Nanobody mutations against a DUF4160 domain-containing protein

The target is a DUF4160 domain-containing protein from Oscillatoriophycideae: MPTVLREQGYRIVIYPNDHQPAHVHVLKAGGEIKVDISKLDEIQVIEVVKMKNKEALTALNLVIKNQKLLLSKWEEIHG

The starting nanobody, numbered sequentially along its chain: EVQLVESGGGLVQPGGSLRLSCTASGMIGVILRMGWYRQAPGNQRELAATIYGDGSTDYADSVKGRFTISRDKNTVYLQMNSLKPEDTAVYYCHLVAYLDVAARGDYWGQGTQVTVSS

Here is the predicted structure of the unmutated complex.
Amino acid sequence: MPTVLREQGYRIVIYPNDHQPAHVHVLKAGGEIKVDISKLDEIQVIEVVKMKNKEALTALNLVIKNQKLLLSKWEEIHG
Amino acid sequence: EVQLVESGGGLVQPGGSLRLSCTASGMIGVILRMGWYRQAPGNQRELAATIYGDGSTDYADSVKGRFTISRDKNTVYLQMNSLKPEDTAVYYCHLVAYLDVAARGDYWGQGTQVTVSS
């Protein structure tokens, strides 16, 4: 199951066939933000598609708050 | 425009305490981390303490057990106990944040002097 976290109407997804560096997709409605989680001290936005700034910042905050869990899920799936 | 306003520095005797604060103002979307670096005369600026967006913390070995970092929204605090002369330095507030999803930034305060002396 690619969804690893659901929060506030957002889905955080890790696909089995995604490649390094460790990253997550955060989906809401028809929009998406892709976020590099590979470095604990340096979350980086990779791409934003059809997502307004306010929604994208909320998604980013969810990733930041859960970074350690998400990285653990990445390693469980890809590791 | 992001501004960092520091306060709480001063002169204190060895063994004393000080509490630094720093408030980040401006249009800040998401805080990745806030923290304190310090620079003593003749030395390079070094990390003292940082608090990350998930609430986790990291401390220099030289301050562990004596300093405590905490954050309330856009304000970061550094409680400094059992102060020693070697803690004498200018302490700089540090912010890493996304202002909007496309604008990641690294911001510094102007510094506040902490002097630990008899």

All structures and binding effects described here are predicted rather than measured.

Problem: Binder V30, in CDR1, rests on L57, N61 and I64 of a target helix. What does V30A do?

Solution: The variant is a better predicted binder and becomes the reference, the best design so far. A30 touches target L60, and the backbone of binder G29 gains a hydrogen bond to target N61. The smaller side chain probably lets the loop settle against the helix.

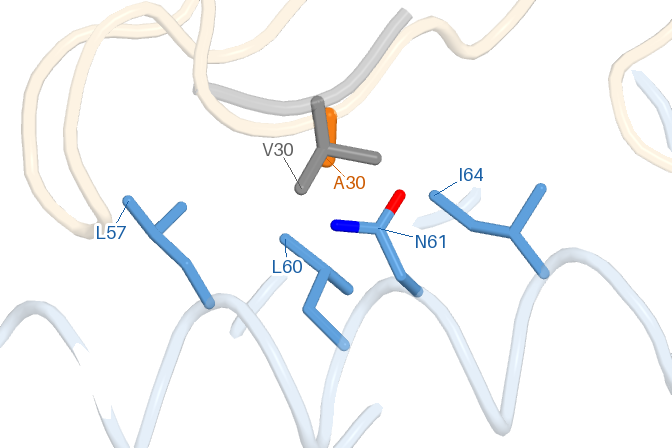
V30A near target L57, L60, N61 and I64, with the old side chain gray, the new one orange and target residues blue. Only one of the repeated predictions is pictured each time, with dashes for its possible hydrogen bonds; the text follows the consensus of the predictions, so the two can differ.

Problem: Binder L32 contacts target I43 and I64, binder L99 grazes target L57, and binder R104 forms a salt bridge with target E42. What follows from L32G, L99S and R104T together?

Solution: Predicted binding is far weaker, and the reference stays. No reliable docking arrangement emerges. Losing hydrophobic bulk and a charge pair at once may explain this, but the effects cannot be separated.

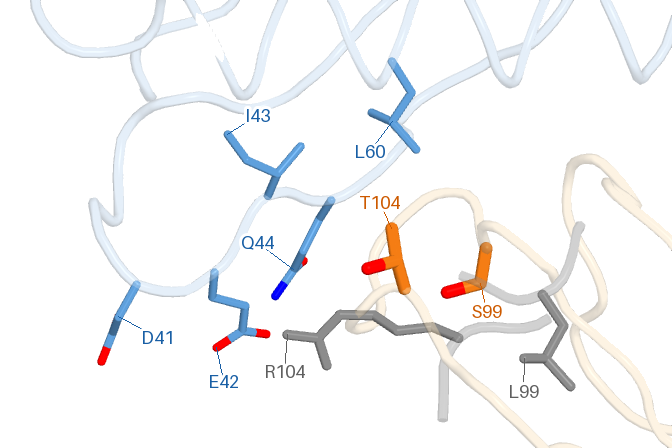
R104T and L99S, with target D41, E42, I43, Q44 and L60.

Problem: Binder R33 hydrogen-bonds to the target's D41 backbone, while binder G53, in CDR2, brushes target I64 and K65. How do R33K and G53E fare?

Solution: The pair makes a poorer predicted binder and is dropped. K33 forms a salt bridge with target D41, and E53 bonds to target N61 while lying against I64 and K65. Binder Y98 leaves target V45 for the I43 backbone, so the new polar contacts may come at the cost of fit elsewhere.

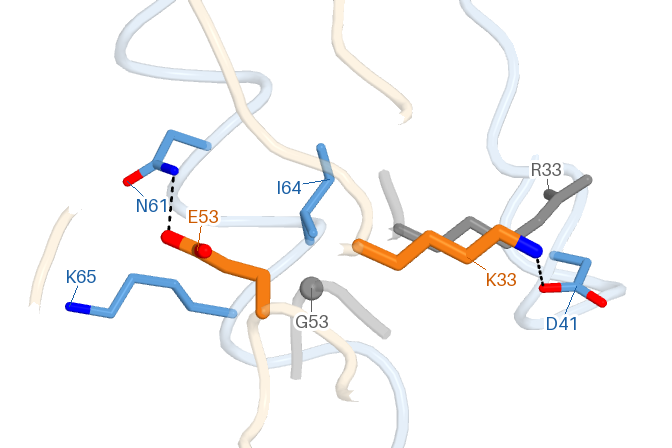
G53E and R33K, with target D41, N61, I64 and K65.

Problem: Binder A30 touches target L60, and binder S56 only skims target L40 and K68. What happens with A30Q and S56W?

Solution: This variant is a much poorer predicted binder and is set aside. Q30 meets target L57 and N61, and W56 leans on target K68, but the binder's G29 hydrogen bond and R104 salt bridge disappear. Renewed bulk at position 30 is a plausible cause, though W56 may contribute.

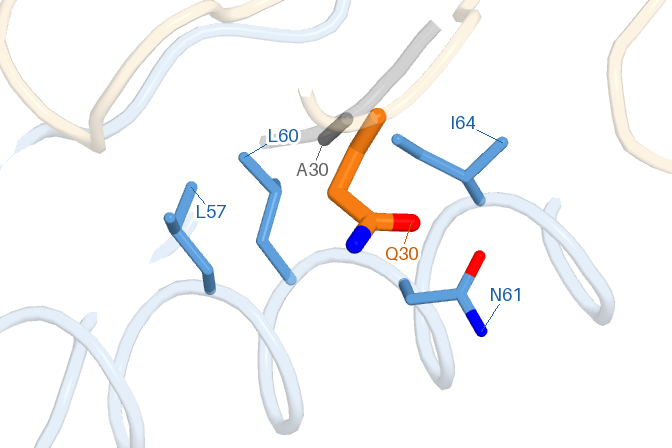
A30Q, with target L57, L60, N61 and I64.

Problem: Binder L32 sits against target I43 and I64. What is the effect of L32F?

Solution: Predicted binding becomes much weaker, so leucine stays. F32 keeps both partners and adds target D41 and E42, but binder G29 and Y98 lose their bonds to target N61 and V45. The ring seems too large, displacing its neighbors.

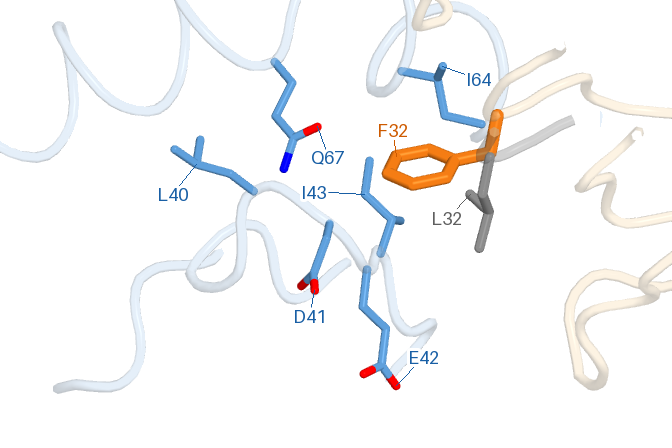
L32F, with target L40, D41, E42, I43, I64 and Q67.

Problem: Binder R33 bonds to the target's D41 backbone, binder S56 grazes target L40 and K68, and binder D100 grazes target N53 and L57. What comes of R33K, S56G and D100G?

Solution: The result is a far poorer predicted binder and is discarded. The nanobody docks differently, with K33 on target I64 and neither glycine in steady contact. Added glycines may loosen the loops, although no single mutation can be blamed.

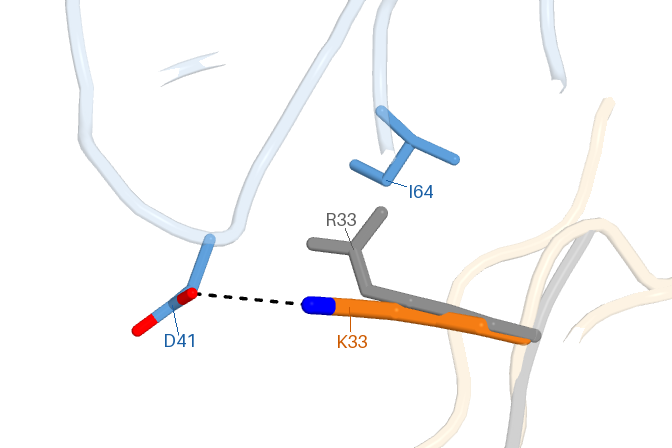
R33K with target D41 and I64, the old binder superimposed on the new pose.

Problem: Binder G53 lies just within reach of target I64 and K65. How does G53Y compare?

Solution: Predicted binding is far weaker, and glycine remains. Y53 presses on both residues, while binder Y52 loses target L40 and binder V101 loses target V45. There is probably little room here, consistent with the earlier variant containing G53E.

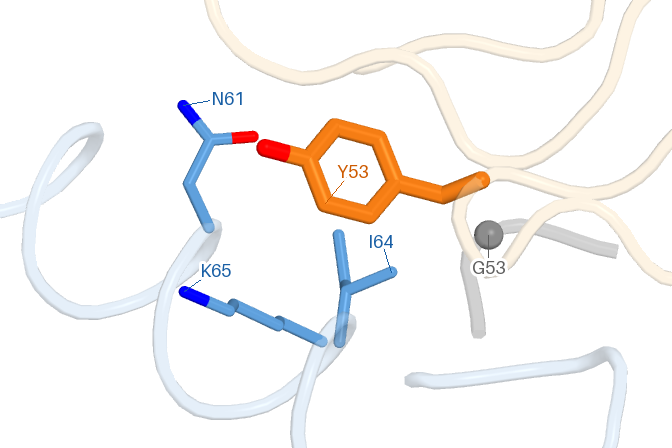
G53Y, with target N61, I64 and K65.

Problem: Binder S56 is marginally near target L40 and K68. Binder Y98, in CDR3, touches target V45 and L60 and bonds to the V45 backbone. What do S56R and Y98W do?

Solution: Together they give a better predicted binder, the new reference. R56 lies along target L40 and K68, hydrogen-bonding to Q67 and the L40 backbone. W98 gives up the tyrosine's bond but covers target I43, L60 and I64. Arginine's reach and tryptophan's broad hydrophobic face could both help.

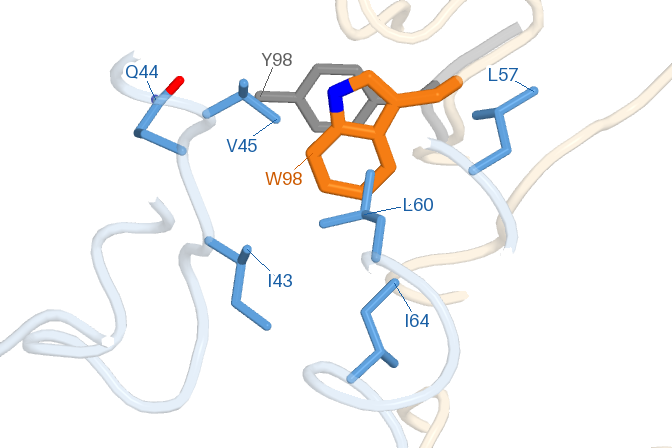
Y98W, with target I43, Q44, V45, L57, L60 and I64.

Problem: Binder L99 makes only glancing contact with target N53 and L57. What does L99Q change?

Solution: Predicted binding is about the same, and the reference stands. Q99 bonds to target N53 through its own backbone, which suggests that the side chain matters little.

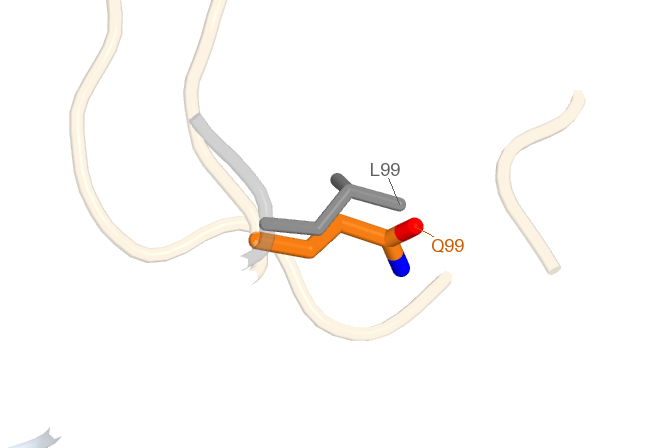
L99Q, with no target residue close enough to be drawn.

Problem: Binder A102 has no lasting contact with the target. What about A102L?

Solution: The variant is a comparable predicted binder and is not kept. L102 reaches target V48, but binder V101 loses V45 and V48. One hydrophobic contact apparently just replaces another.

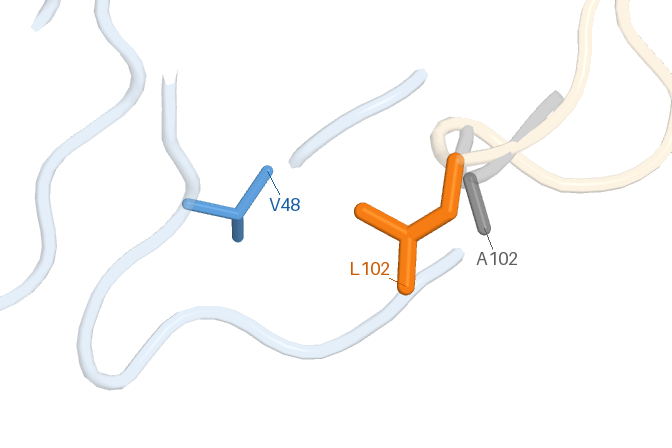
A102L, with target V48.

Problem: Binder D54 rests on target K65, and binder L99 skims target N53 and L57. How do D54N and L99Q fare together?

Solution: Predicted binding hardly moves, leaving the reference in place. N54 bonds to target Q67 and the Q99 backbone to target N53, while binder R56 loses its bond to target L40. The gains and loss may cancel.

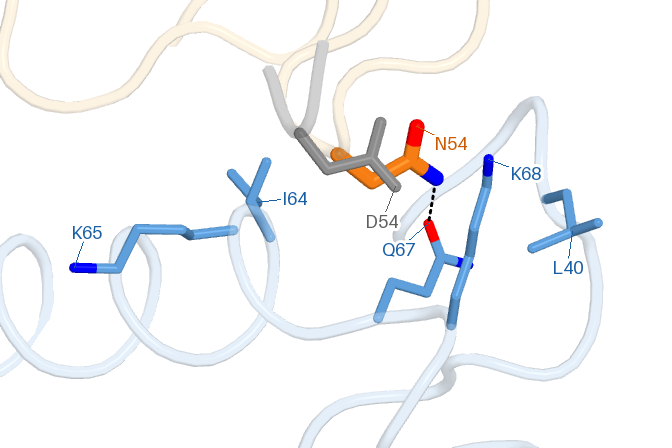
D54N, with target L40, I64, K65, Q67 and K68.

Problem: Binder T57, in CDR2, does not steadily touch the target. What does T57I do?

Solution: Predicted binding is essentially unchanged, so the reference keeps threonine. I57 also stays clear of the target, which probably explains the result.

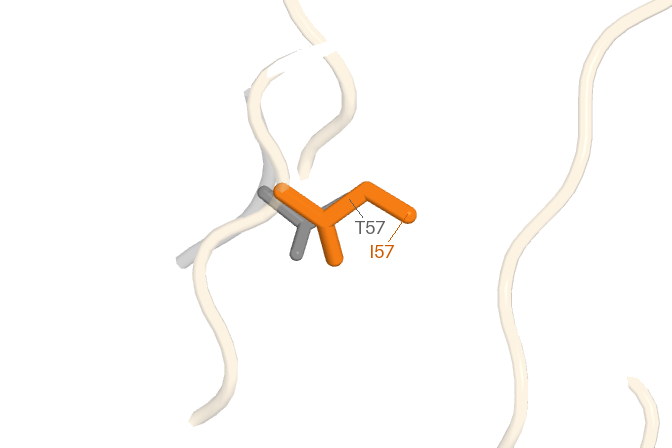
T57I, with no target residue near enough to show.

Problem: Binder R104, in CDR3, pairs with target E42 and hydrogen-bonds to the target's I43 backbone. What follows from R104Q?

Solution: This is a similar predicted binder, and arginine is retained. Q104 loses the salt bridge but keeps the backbone bond, suggesting that the charge is dispensable.

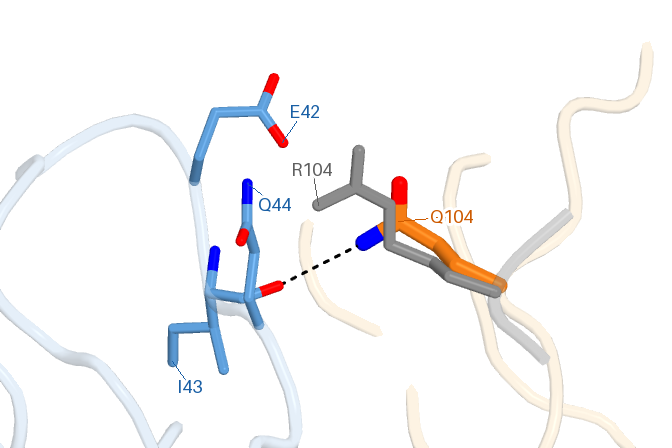
R104Q, with target E42, I43 and Q44.

Problem: Starting again from binder R104 and its links to target E42 and I43, what does R104Y do?

Solution: Predicted binding is much weaker, and the mutation is dropped. Y104 makes no steady contact, and binder A30 and V101 lose target L60 and L57, respectively. Unlike flexible glutamine, the rigid ring apparently cannot reach the target's I43 backbone.

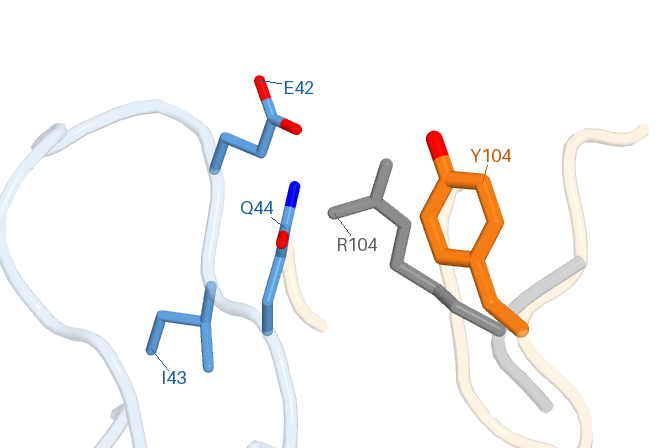
R104Y, with target E42, I43 and Q44.

Problem: Binder D54 touches target K65, while binder R56 engages target L40, Q67 and K68. What happens with D54N and R56N?

Solution: Predicted binding stays about level, and the reference holds. Both asparagines bond to target D41 and K68, and N54 also to Q67, while binder R33 loses its bond to D41. This polar edge seems to accept alternative hydrogen-bond networks.

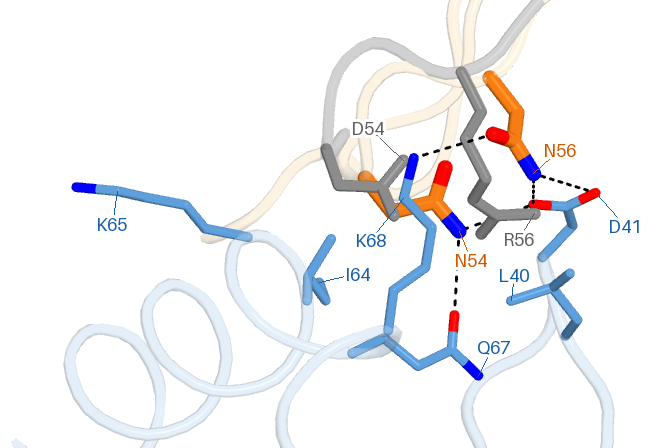
D54N and R56N, with target L40, D41, I64, K65, Q67 and K68.

Problem: Binder W98 spans target I43, L60 and I64. What is the effect of W98V?

Solution: Valine makes a far poorer predicted binder, so tryptophan stays. V98 reaches only target L60, and binder G29 loses its bond to target N61. A small side chain probably leaves this hydrophobic patch underfilled.

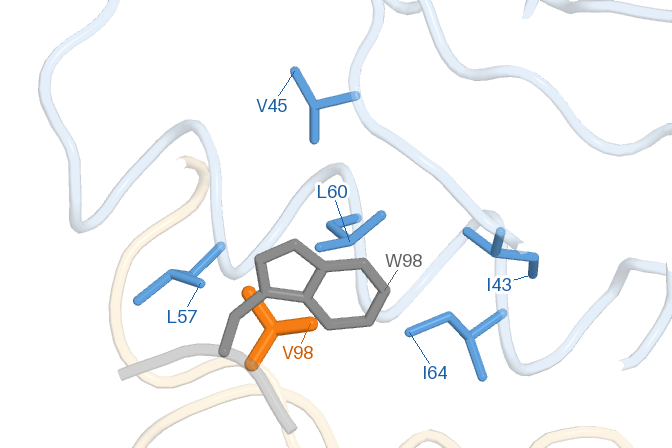
W98V, with target I43, V45, L57, L60 and I64.

Problem: Binder D54 lies on target K65, binder T57 has no steady partner, and binder L99 brushes target N53 and L57. What do D54N, T57I and L99Q do in combination?

Solution: Predicted binding is stronger, and this variant becomes the reference. N54 bonds to target Q67 and the L40 backbone, the latter replacing a bond from binder R56. The Q99 backbone bonds to target N53, and I57 still has no steady contact. Neither T57I nor the other pair helped separately, and the contacts do not clearly explain the joint gain.

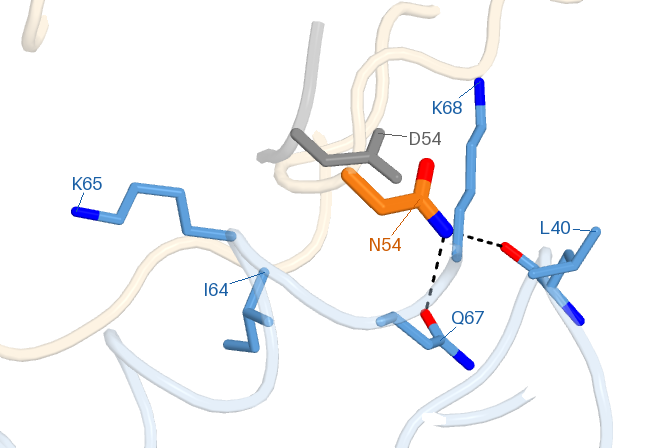
D54N, with target L40, I64, K65, Q67 and K68.

Problem: The backbones of binder G29 and V101 bond to target N61 and N53, respectively. V101 also contacts target V45, V48, A56 and L57, and binder Y52 rests on target D41. How do G29D, Y52S and V101I fare?

Solution: They make a poorer predicted binder and are not kept. S52 bonds to target D41, and I101 trades target V45 for I33 and L60. D29 loses the bond to target N61, while binder N54 and R104 lose theirs to target L40, Q67 and I43. These losses may outweigh the gains, but no mutation is isolated.

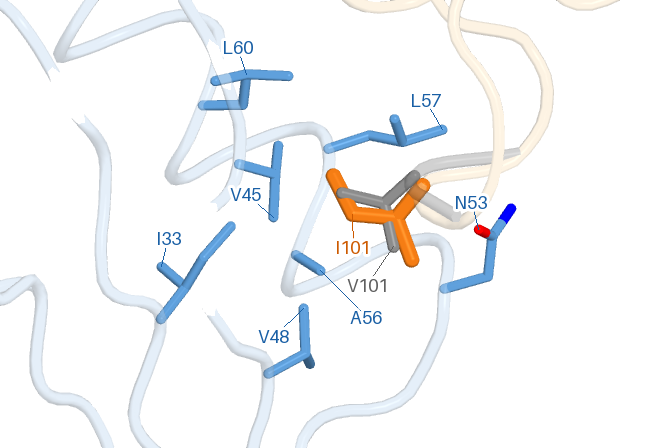
V101I, with target I33, V45, V48, N53, A56, L57 and L60.

The best design overall carries V30A, D54N, S56R, T57I, Y98W and L99Q. It is a far better predicted binder than the start, with a confidently modelled interface.

Its sequence is: EVQLVESGGGLVQPGGSLRLSCTASGMIGAILRMGWYRQAPGNQRELAATIYGNGRIDYADSVKGRFTISRDKNTVYLQMNSLKPEDTAVYYCHLVAWQDVAARGDYWGQGTQVTVSS

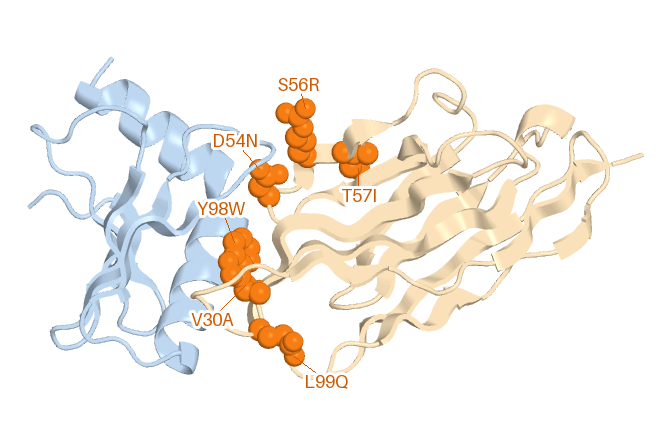
The final complex, with the target pale blue, the binder pale orange and side chains that differ from the start as orange spheres.

The predictions favor a binder that covers the target's hydrophobic surface with side chains of fitting size. That means a large aromatic at binder position 98 over target I43, L60 and I64, leucine at 32 beside target I43, and valine at 101 against target V45, V48, A56 and L57. Small binder residues suit the target helix: alanine at 30, glycine at 53, and glycine at 29, whose backbone bonds to target N61.

Around that core, the predictions favor polar residues at binder positions 54 and 56, facing the target's L40, D41 and Q67, and a flexible hydrogen-bond donor at 104 for the target's I43 backbone. Binder positions 57, 99 and 102 tolerate the changes tried. The predictions argue against aromatic rings at binder positions 32, 53 and 104, a small side chain at 98, and new contacts that displace existing ones.